# A helical minibinder against a Halobacillus acetyltransferase

The surface covered by this binder brought together helices, strands and a long loop, with greasy side chains lying among polar and charged ones. It belonged to our target, a RimJ/RimL-family protein N-acetyltransferase from Halobacillus.

Target sequence: MIRMAEVCDASDYRDLIENLEAESDFLLFGKGERKSTIEQVEGLIQKVEKEENSTIFLSELNGEVIGHVTVFGGGAPRILHTASVITGVLKEFHGQGSAKELFLRLFEWAEEKGVIRLELTVMVHNERAVHFYEGMGFEKEGVKRQSLIVSGRPVDEYVMAKILV

Starting binder, 75 residues long: SEAERLFRRLMELAERADEALRRGDAMRFADTFNEFSAVFQRFKKEEPDEDSPSYKLAQEKWDFNNTFFFMIGFR

Backbone model:
């Protein structure tokens, strides 16, 4: 089930993010490195609730929050039609179509809100994610060379975007 | 005053957070912003007037950095 996050979901969202960071080799923060607080997550949810071009979708399975898409809309008049997209699904639940369901709901919402350009970055060696985004209609627009330092090593990222309409 | 001292600390932390972002130093940014958040809670107790220029600027810095705090974690 895909639903919008509410402030009361702050604890579940925080737990999800921590679990994603603990299990992934392809996120900027590793296990326990970010140390977000409930207040910080509540602030994020409140912010996206107030903005027409921002939101958080949660994937829920058997009462458990297992994935998300977090959307940060452009904050100035010339970029209000754009949004940056972040997603994650817990590894245990991969291969069940949850990420696809999240993105299909995202596309429906973006059309409703007049968001035309969805964009993201992804580590170039995260082949599974790159293939998923291409399958969802995202296209590579370029490479951010050495944009991250992960475990002491520089990492390149793809910039990818999907244009709706 | 204590409010003024905390506000100066918040502006120093905000500048350090900006520097960390410019360098791509996510760990330093996260640590700095968590310190900012803690100091901001103390500042709110000393400056109850949410309409003061100091409060508004501190809140603006917190909102901006809190958004970025979550954005950078999934790059």
């Amino acid at each position: 089930m895909i639903r919008m996050a509410e402030v009361c979901d702050a604890s579940d969202y925080r737990d999800l993010i921590e679990n994603l960071e603990a299990e992934s080799d392809f996120l900027l923060f590793g296990k326990g490195e970010r140390k977000s607080t409930i207040e910080q997550v509540e602030g994020l949810i409140q912010k996206v609730e107030k903005e027409e071009n921002s939101t958080i979708f949660l994937s829920e399975l058997n009462g458990e929050v297992i994935g998300h898409v977090t959307v940060f809309g452009g904050g100035a008049p010339r970029i209000l039609h754009t949004a940056s997209v972040i997603t994650g699904v817990l590894k245990e639940f991969h291969g069940q179509g949850s990420a696809k369901e999240l993105f299909l709901r995202l596309f429906e919402w973006a059309e409703e809100k007049g968001v035309i350009r969805l964009e993201l970055t992804v580590m170039v060696h995260n082949e599974r994610a790159v293939h998923f985004y291409e399958g969802m209609g995202f296209e590579k627009e370029g490479v951010k060379r050495q944009s991250l330092i992960v475990s002491g090593r520089p990492v390149d990222e793809y910039v990818m975007a999907k244009i709706l309409v | 005053s204590e409010a003024e001292r905390l506000f100066r600390r918040l502006m120093e932390l905000a500048e350090r957070a900006d520097e960390a972002l410019r360098r791509g130093d996510a760990m330093r940014f996260a640590d700095t912003f968590n310190e900012f958040s803690a100091v901001f809670q103390r500042f709110k107790k000393e400056e109850p007037d949410e309409d003061s220029p100091s409060y508004k600027l501190a809140q603006e810095k917190w909102d901006f950095n809190n958004t970025f705090f979550f954005m950078i974690g999934f790059r």

The structures were predicted, and every statement about binding rested on computed assessments of their interfaces, with nothing measured. A script chose the swaps and made them on the best design so far, which I'll call the baseline. At the outset, the binder met the target through its second and third helices and its terminal arginine.

## Helix 3 and the binder's tail

We began with S37A, F69L and R75A, which appeared in the model to impair binding. Alanine could not keep Ser37's hydrogen bond to the target's Gln40. Leu69 retained a backbone hydrogen bond to the target's Arg34, but packed against Phe29 instead of Arg34, Ser36 and Gln40. At the tail, Ala75 touched the target's Leu148 and gave up the salt bridge to Glu157. Any of these losses could have mattered.

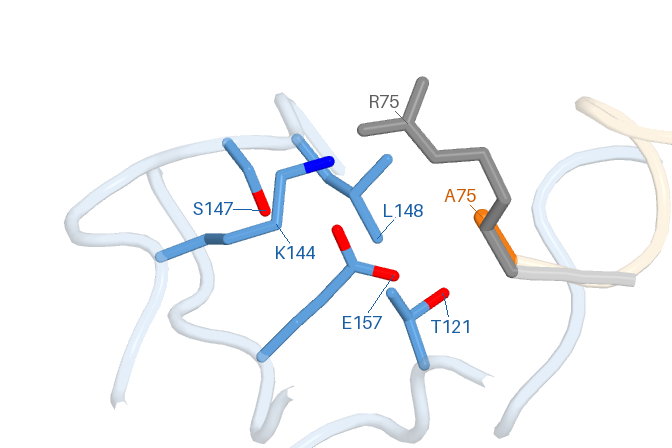
R75A near the target's Lys144, Leu148 and Glu157, with the old side chain gray, the new one orange and target residues blue. Throughout, dashed lines are the polar contacts of just the one model drawn; a bond that most other predictions lack is treated as absent in the text.

After M27K, M71I, G73Q and F74N, predicted affinity decreased relative to the baseline. Phe74 had rested against the target's Ile17, Leu27, His68 and Ile86, a largely greasy patch that the small, polar asparagine hardly reached. Lys27 likewise only grazed the target's Phe29 and Glu33, where methionine had packed. Ile71 kept its partners, and Gln73 gained contacts with the target's Ile17 and Arg34, apparently too little compensation.

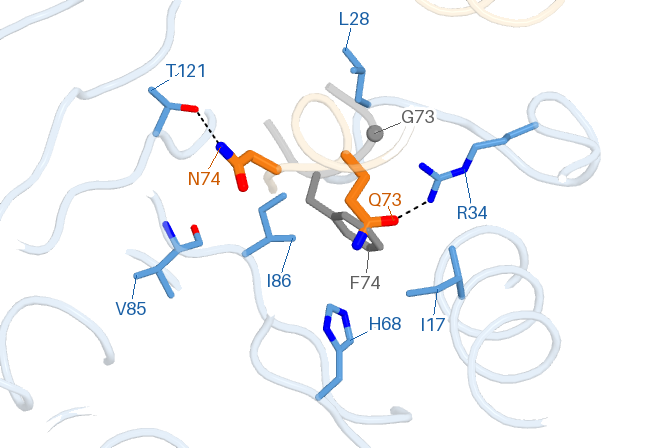
F74N and G73Q with the target's Ile17, Arg34, His68 and Ile86.

For F70L with R75H, the computed binding verdict was a worsening. Phe70 had spanned the target's Ser36, Gln40, Val41 and Leu44, whereas leucine held only the latter two. His75 exchanged the Glu157 salt bridge for a hydrogen bond to the target's Thr121 and packing on Leu148. The binder's Phe74 also slipped away from His68.

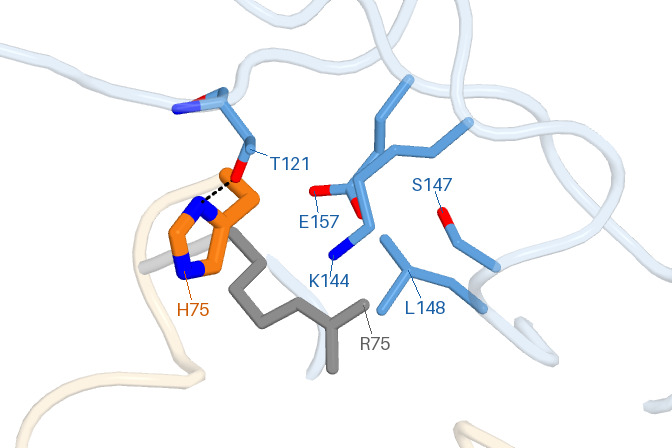
R75H with the target's Thr121, Leu148 and Glu157.

Under T67M, F70T, I72M and R75M, modeled affinity went down sharply. Thr70 touched the target's Leu44 and Phe72 but left the rest of the ring's site uncovered. Met67 lost the target's Lys47, Met72 lost Phe29, and neutral Met75 could form no salt bridge. A new backbone hydrogen bond from the binder's Gly24 to the target's Ile149 did not rescue the design.

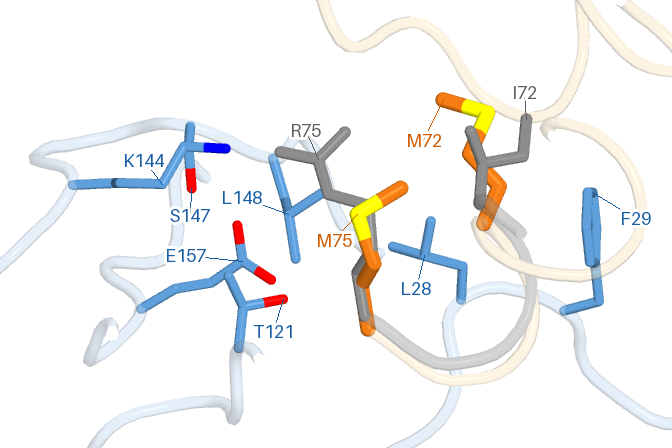
R75M and I72M with the target's Leu28, Phe29, Leu148 and Glu157.

Judged against the baseline, A26N, N66H, F69M and F70M conferred greatly diminished predicted binding. The binder could not be placed reliably, so we had no new contacts to read. Asn66 had hydrogen-bonded to the backbone of the target's Gln40, and both phenylalanines had packed against that residue. Disturbing them together may have undone a shared anchor.

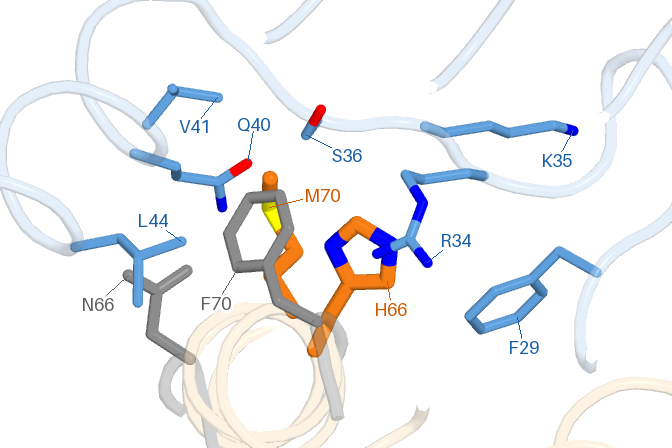
F70M and N66H with the target's Ser36, Gln40, Val41 and Leu44.

Next we had N66Q, F69H and F74L, which appeared in the calculation to impair binding severely. Again the binder's position was uncertain. Glutamine carries asparagine's amide one carbon farther out, which could spoil a closely fitted hydrogen bond. The other swaps replaced packed phenyl rings with a more polar ring and a smaller aliphatic group.

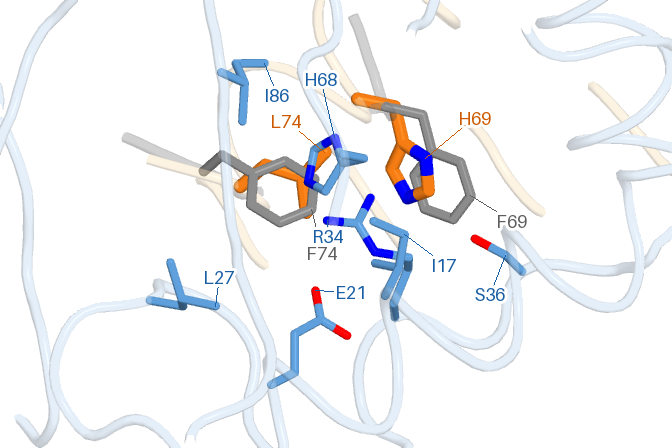
F74L and F69H with the target's Ile17, Leu27, Arg34, Ser36 and Ile86.

## Around the target's Gln40 and Glu33

Following D31N, F33H and S37T, predicted affinity increased, and this design became the baseline. Thr37 kept serine's hydrogen bond to the target's Gln40 and added packing, plausibly through its extra methyl group. His33 touched Gln40 less than phenylalanine had, while position 31 lost a negative charge and had no steady partner before or after. Threonine offered the clearest explanation, but it was never tested alone.

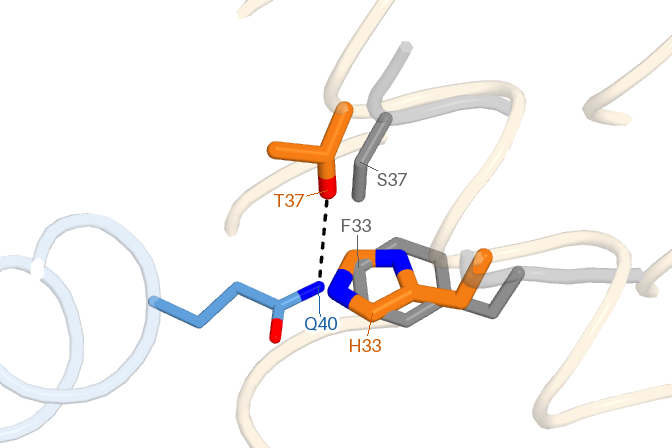
S37T and F33H beside the target's Gln40.

With A26F, F70M and R75G, the modeled verdict was much worse binding. In this baseline, Phe70 also reached the target's Tyr13, yet methionine retained only Leu44. Phe26 packed on the target's Leu28 instead of Phe29. Arg75 had been making only glancing contacts in this baseline, so I would suspect the lost ring more than the shortened tail.

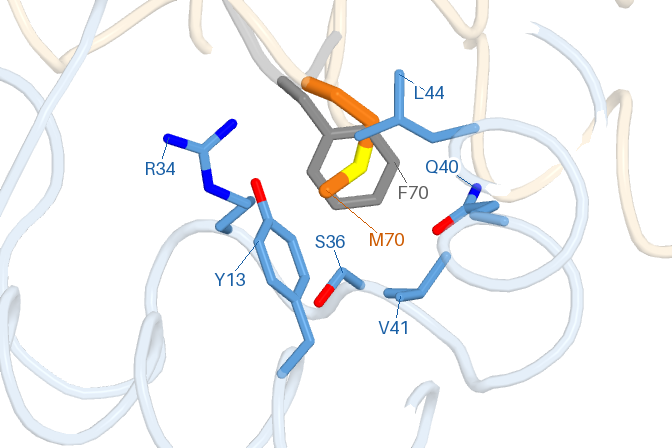
F70M with the target's Tyr13, Ser36, Gln40, Val41 and Leu44.

Under M27Q and Q41M, computed affinity went up, and both swaps were carried forward. Met27 had packed against the target's Phe29 and Glu33, whereas glutamine's amide hydrogen-bonded to the Glu33 backbone. Gln41 had lacked a steady partner, but methionine lay against the target's Glu39, presumably along its nonpolar stem. The binder's Trp62 picked up Glu39 as well. Either swap, or both, could have been responsible.

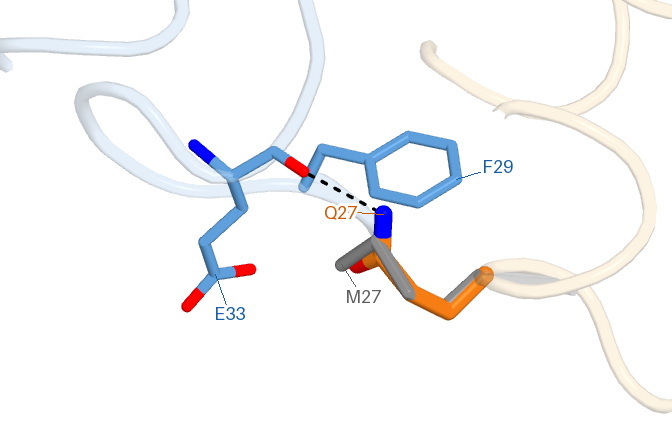
M27Q beside the target's Phe29 and Glu33.

Against that baseline, E60R, W62F, F68L and I72M conferred improved predicted binding, and all four were kept. Phe62 held the target's Gln40 but let go of Glu39 and Gly43, which tryptophan had touched. Met72 covered the target's Leu28 and Phe29 just as isoleucine had, and positions 60 and 68 made no steady contact. The binder's Phe69 gained packing on Gln40, but the contacts did not really explain the result. Notice that I72M had also appeared in a much poorer design, which shows how little a group's outcome says about one member.

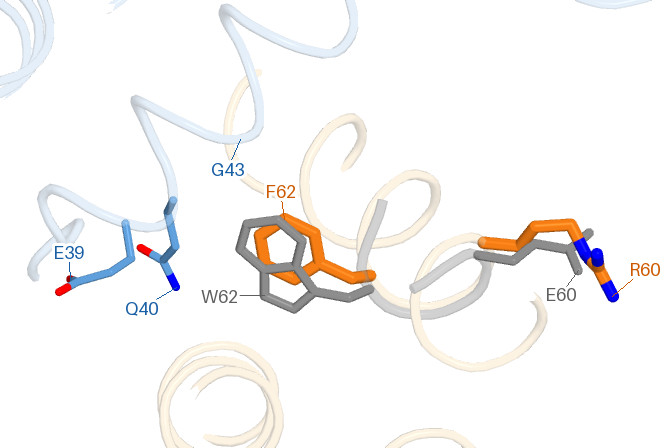
W62F and E60R, with the target's Glu39, Gln40 and Gly43.

## The aromatic face of helix 3

We then modeled T67M, F70L, F74M and R75E, and they appeared to impair binding. Met67 stayed on the target's Phe72. Leu70 gained a backbone hydrogen bond to Arg34 but lost the target's Tyr13, Ser36 and Gln40. Met74 kept only Leu20 of a patch that had included Ile17, Leu27 and Ile86. Arg75 had regained its salt bridge in this baseline, and glutamate could not pair with the similarly charged Glu157. Hydrogen bonds from the binder's Gln27, Asn34 and Gly73 also disappeared, suggesting a wider shift.

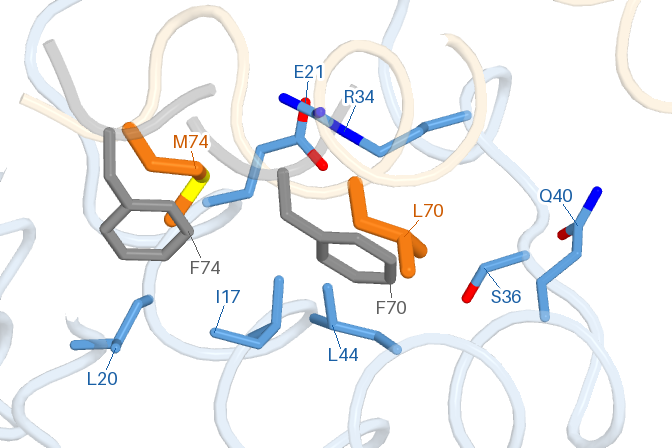
F70L and F74M with the target's Ile17, Leu20, Ser36, Gln40 and Leu44.

Affinity following Q27P, F70L and R75F was predicted to decrease from the baseline. Proline still touched the target's Glu33 but had no donor for the hydrogen bond. Leu70 again fell short of the target's Tyr13 and Ser36, and Phe75 merely brushed Leu148, with no salt bridge. New packing by the binder's Met71 on Ile17 and Ile86 was evidently insufficient.

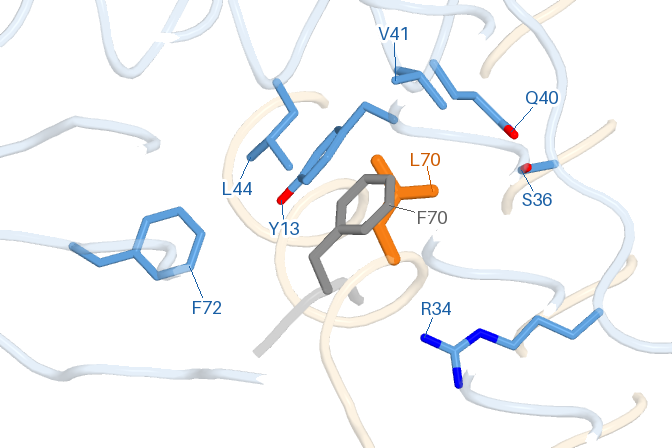
F70L with the target's Tyr13, Ser36, Gln40, Val41 and Leu44.

## The binder's periphery and its contact face

The predicted verdict for R16E, D51E and L57I was steady binding, and the baseline stayed. These positions lay in the binder's first helix, a loop and its third helix, respectively. None had a lasting target contact before or after.

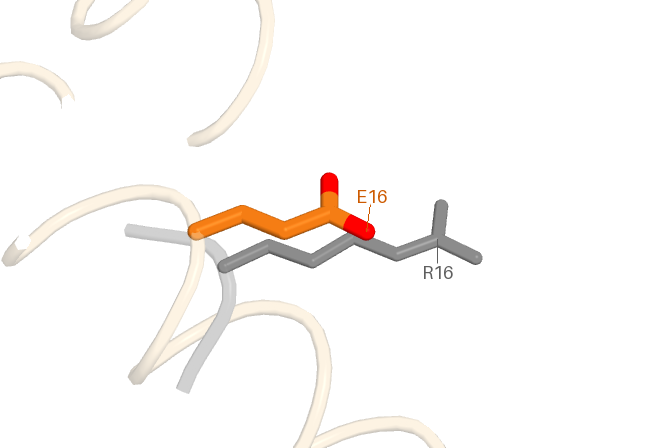
R16E, with no target residue close enough to draw.

Under R16E and D51E alone, modeled affinity held about steady. Reversing one charge and lengthening an acidic side chain apparently mattered little when neither engaged the target.

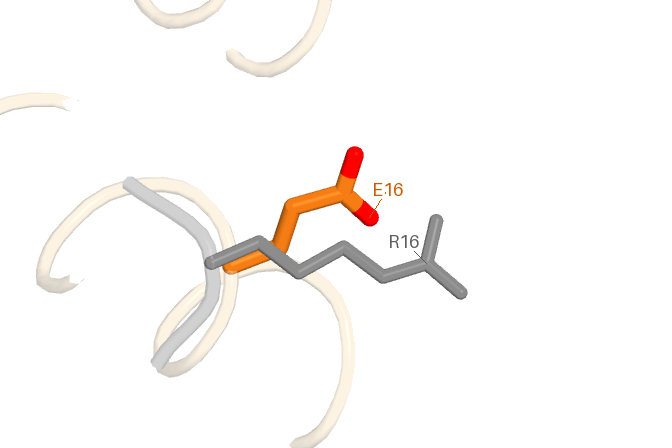
R16E, drawn without any target residue nearby.

Compared with the baseline, N66W and M71V conferred far weaker predicted binding, with no trustworthy placement of the binder. Tryptophan put a bulky ring where a small amide had bonded to the backbone of the target's Gln40. Valine shortened a side chain that had reached the target's Phe72 and Ser84. Every design that replaced Asn66 had now lost its placement, suggesting a tight fit there, although each carried other swaps.

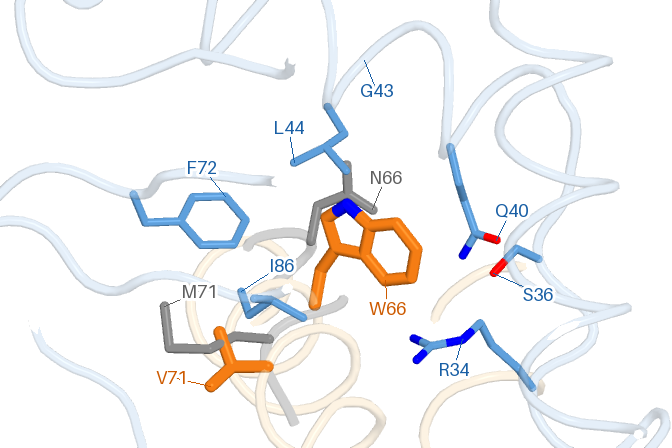
N66W and M71V with the target's Gln40, Gly43, Leu44 and Phe72.

Modeling F62L with F70A suggested severely impaired binding. Leu62 lost steady contact with the target's Gln40. Ala70 touched the target's Leu44 and Phe72, but a methyl group could not span the ring's site from Tyr13 to Val41. The binder's Ala26 also left Phe29, and Arg75 lost its salt bridge.

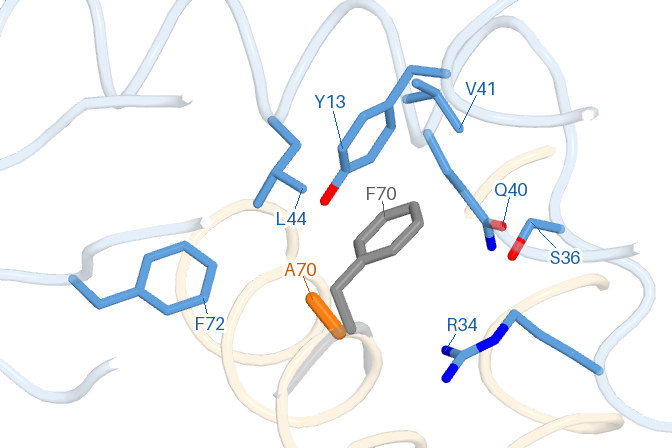
F70A with the target's Tyr13, Ser36, Gln40, Val41 and Leu44.

After R16E and L57I, predicted affinity was roughly maintained. Neither the new acid nor the rebranched hydrophobic side chain found a steady partner, so the baseline stood.

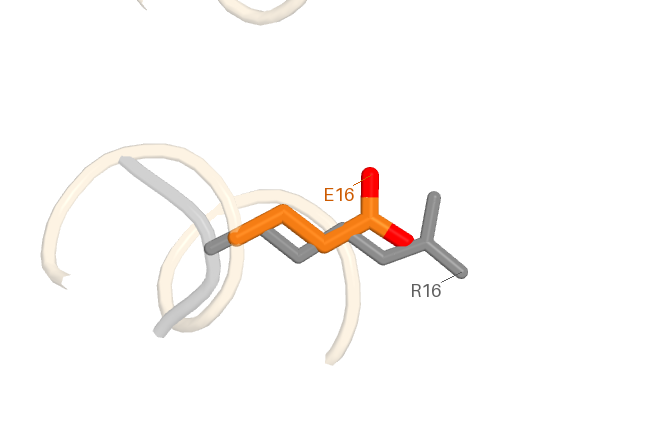
R16E, with no target residue within drawing range.

For D51E with L57I, the computed verdict was steady binding. Both were conservative swaps at positions that did not engage the target, and neither was kept.

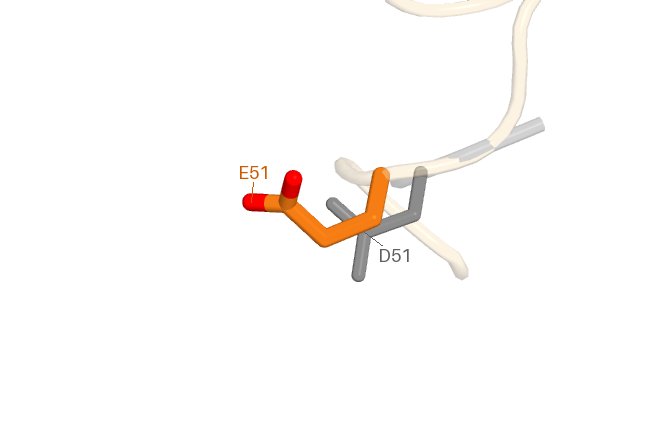
D51E, with no target residue near enough to show.

## The whole interface

The best design was the baseline established by E60R, W62F, F68L and I72M, which also carried D31N, F33H, S37T, M27Q and Q41M. It was predicted to bind far better than the start, with a confidently modeled interface.

Final binder: SEAERLFRRLMELAERADEALRRGDAQRFANTHNEFTAVFMRFKKEEPDEDSPSYKLAQRKFDFNNTLFFMMGFR

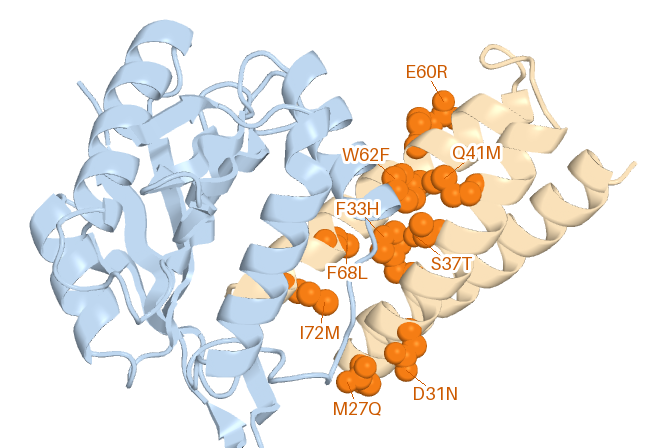
The final complex, with the target pale blue, the binder pale orange and side chains that differ from the start as orange spheres.

So what did this target want? Swaps always came in groups, so single-position preferences remained inferences. The predictions favored broad aromatic side chains on binder helix 3: Phe69 against the target's Arg34 and Ser36, Phe70 across Tyr13, Val41 and Leu44, and Phe74 on Ile17, Leu20, Leu27 and Ile86. Beside them, the binder's Met71 and Met72 supplied flexible hydrophobic packing.

The predictions also favored surrounding the target's Gln40 with compact hydrogen-bonding groups at binder positions 34, 37 and 66, and an aromatic ring at 62. At the edges, they favored an amide at 27 for the target's Glu33 backbone, methionine at 41 against Glu39, and arginine at 75 near Glu157, though that salt bridge came and went.

The changes to avoid, by these predictions, were smaller or more polar replacements for Phe69, Phe70 and Phe74, anything bulkier than asparagine at 66, and loss of the terminal arginine.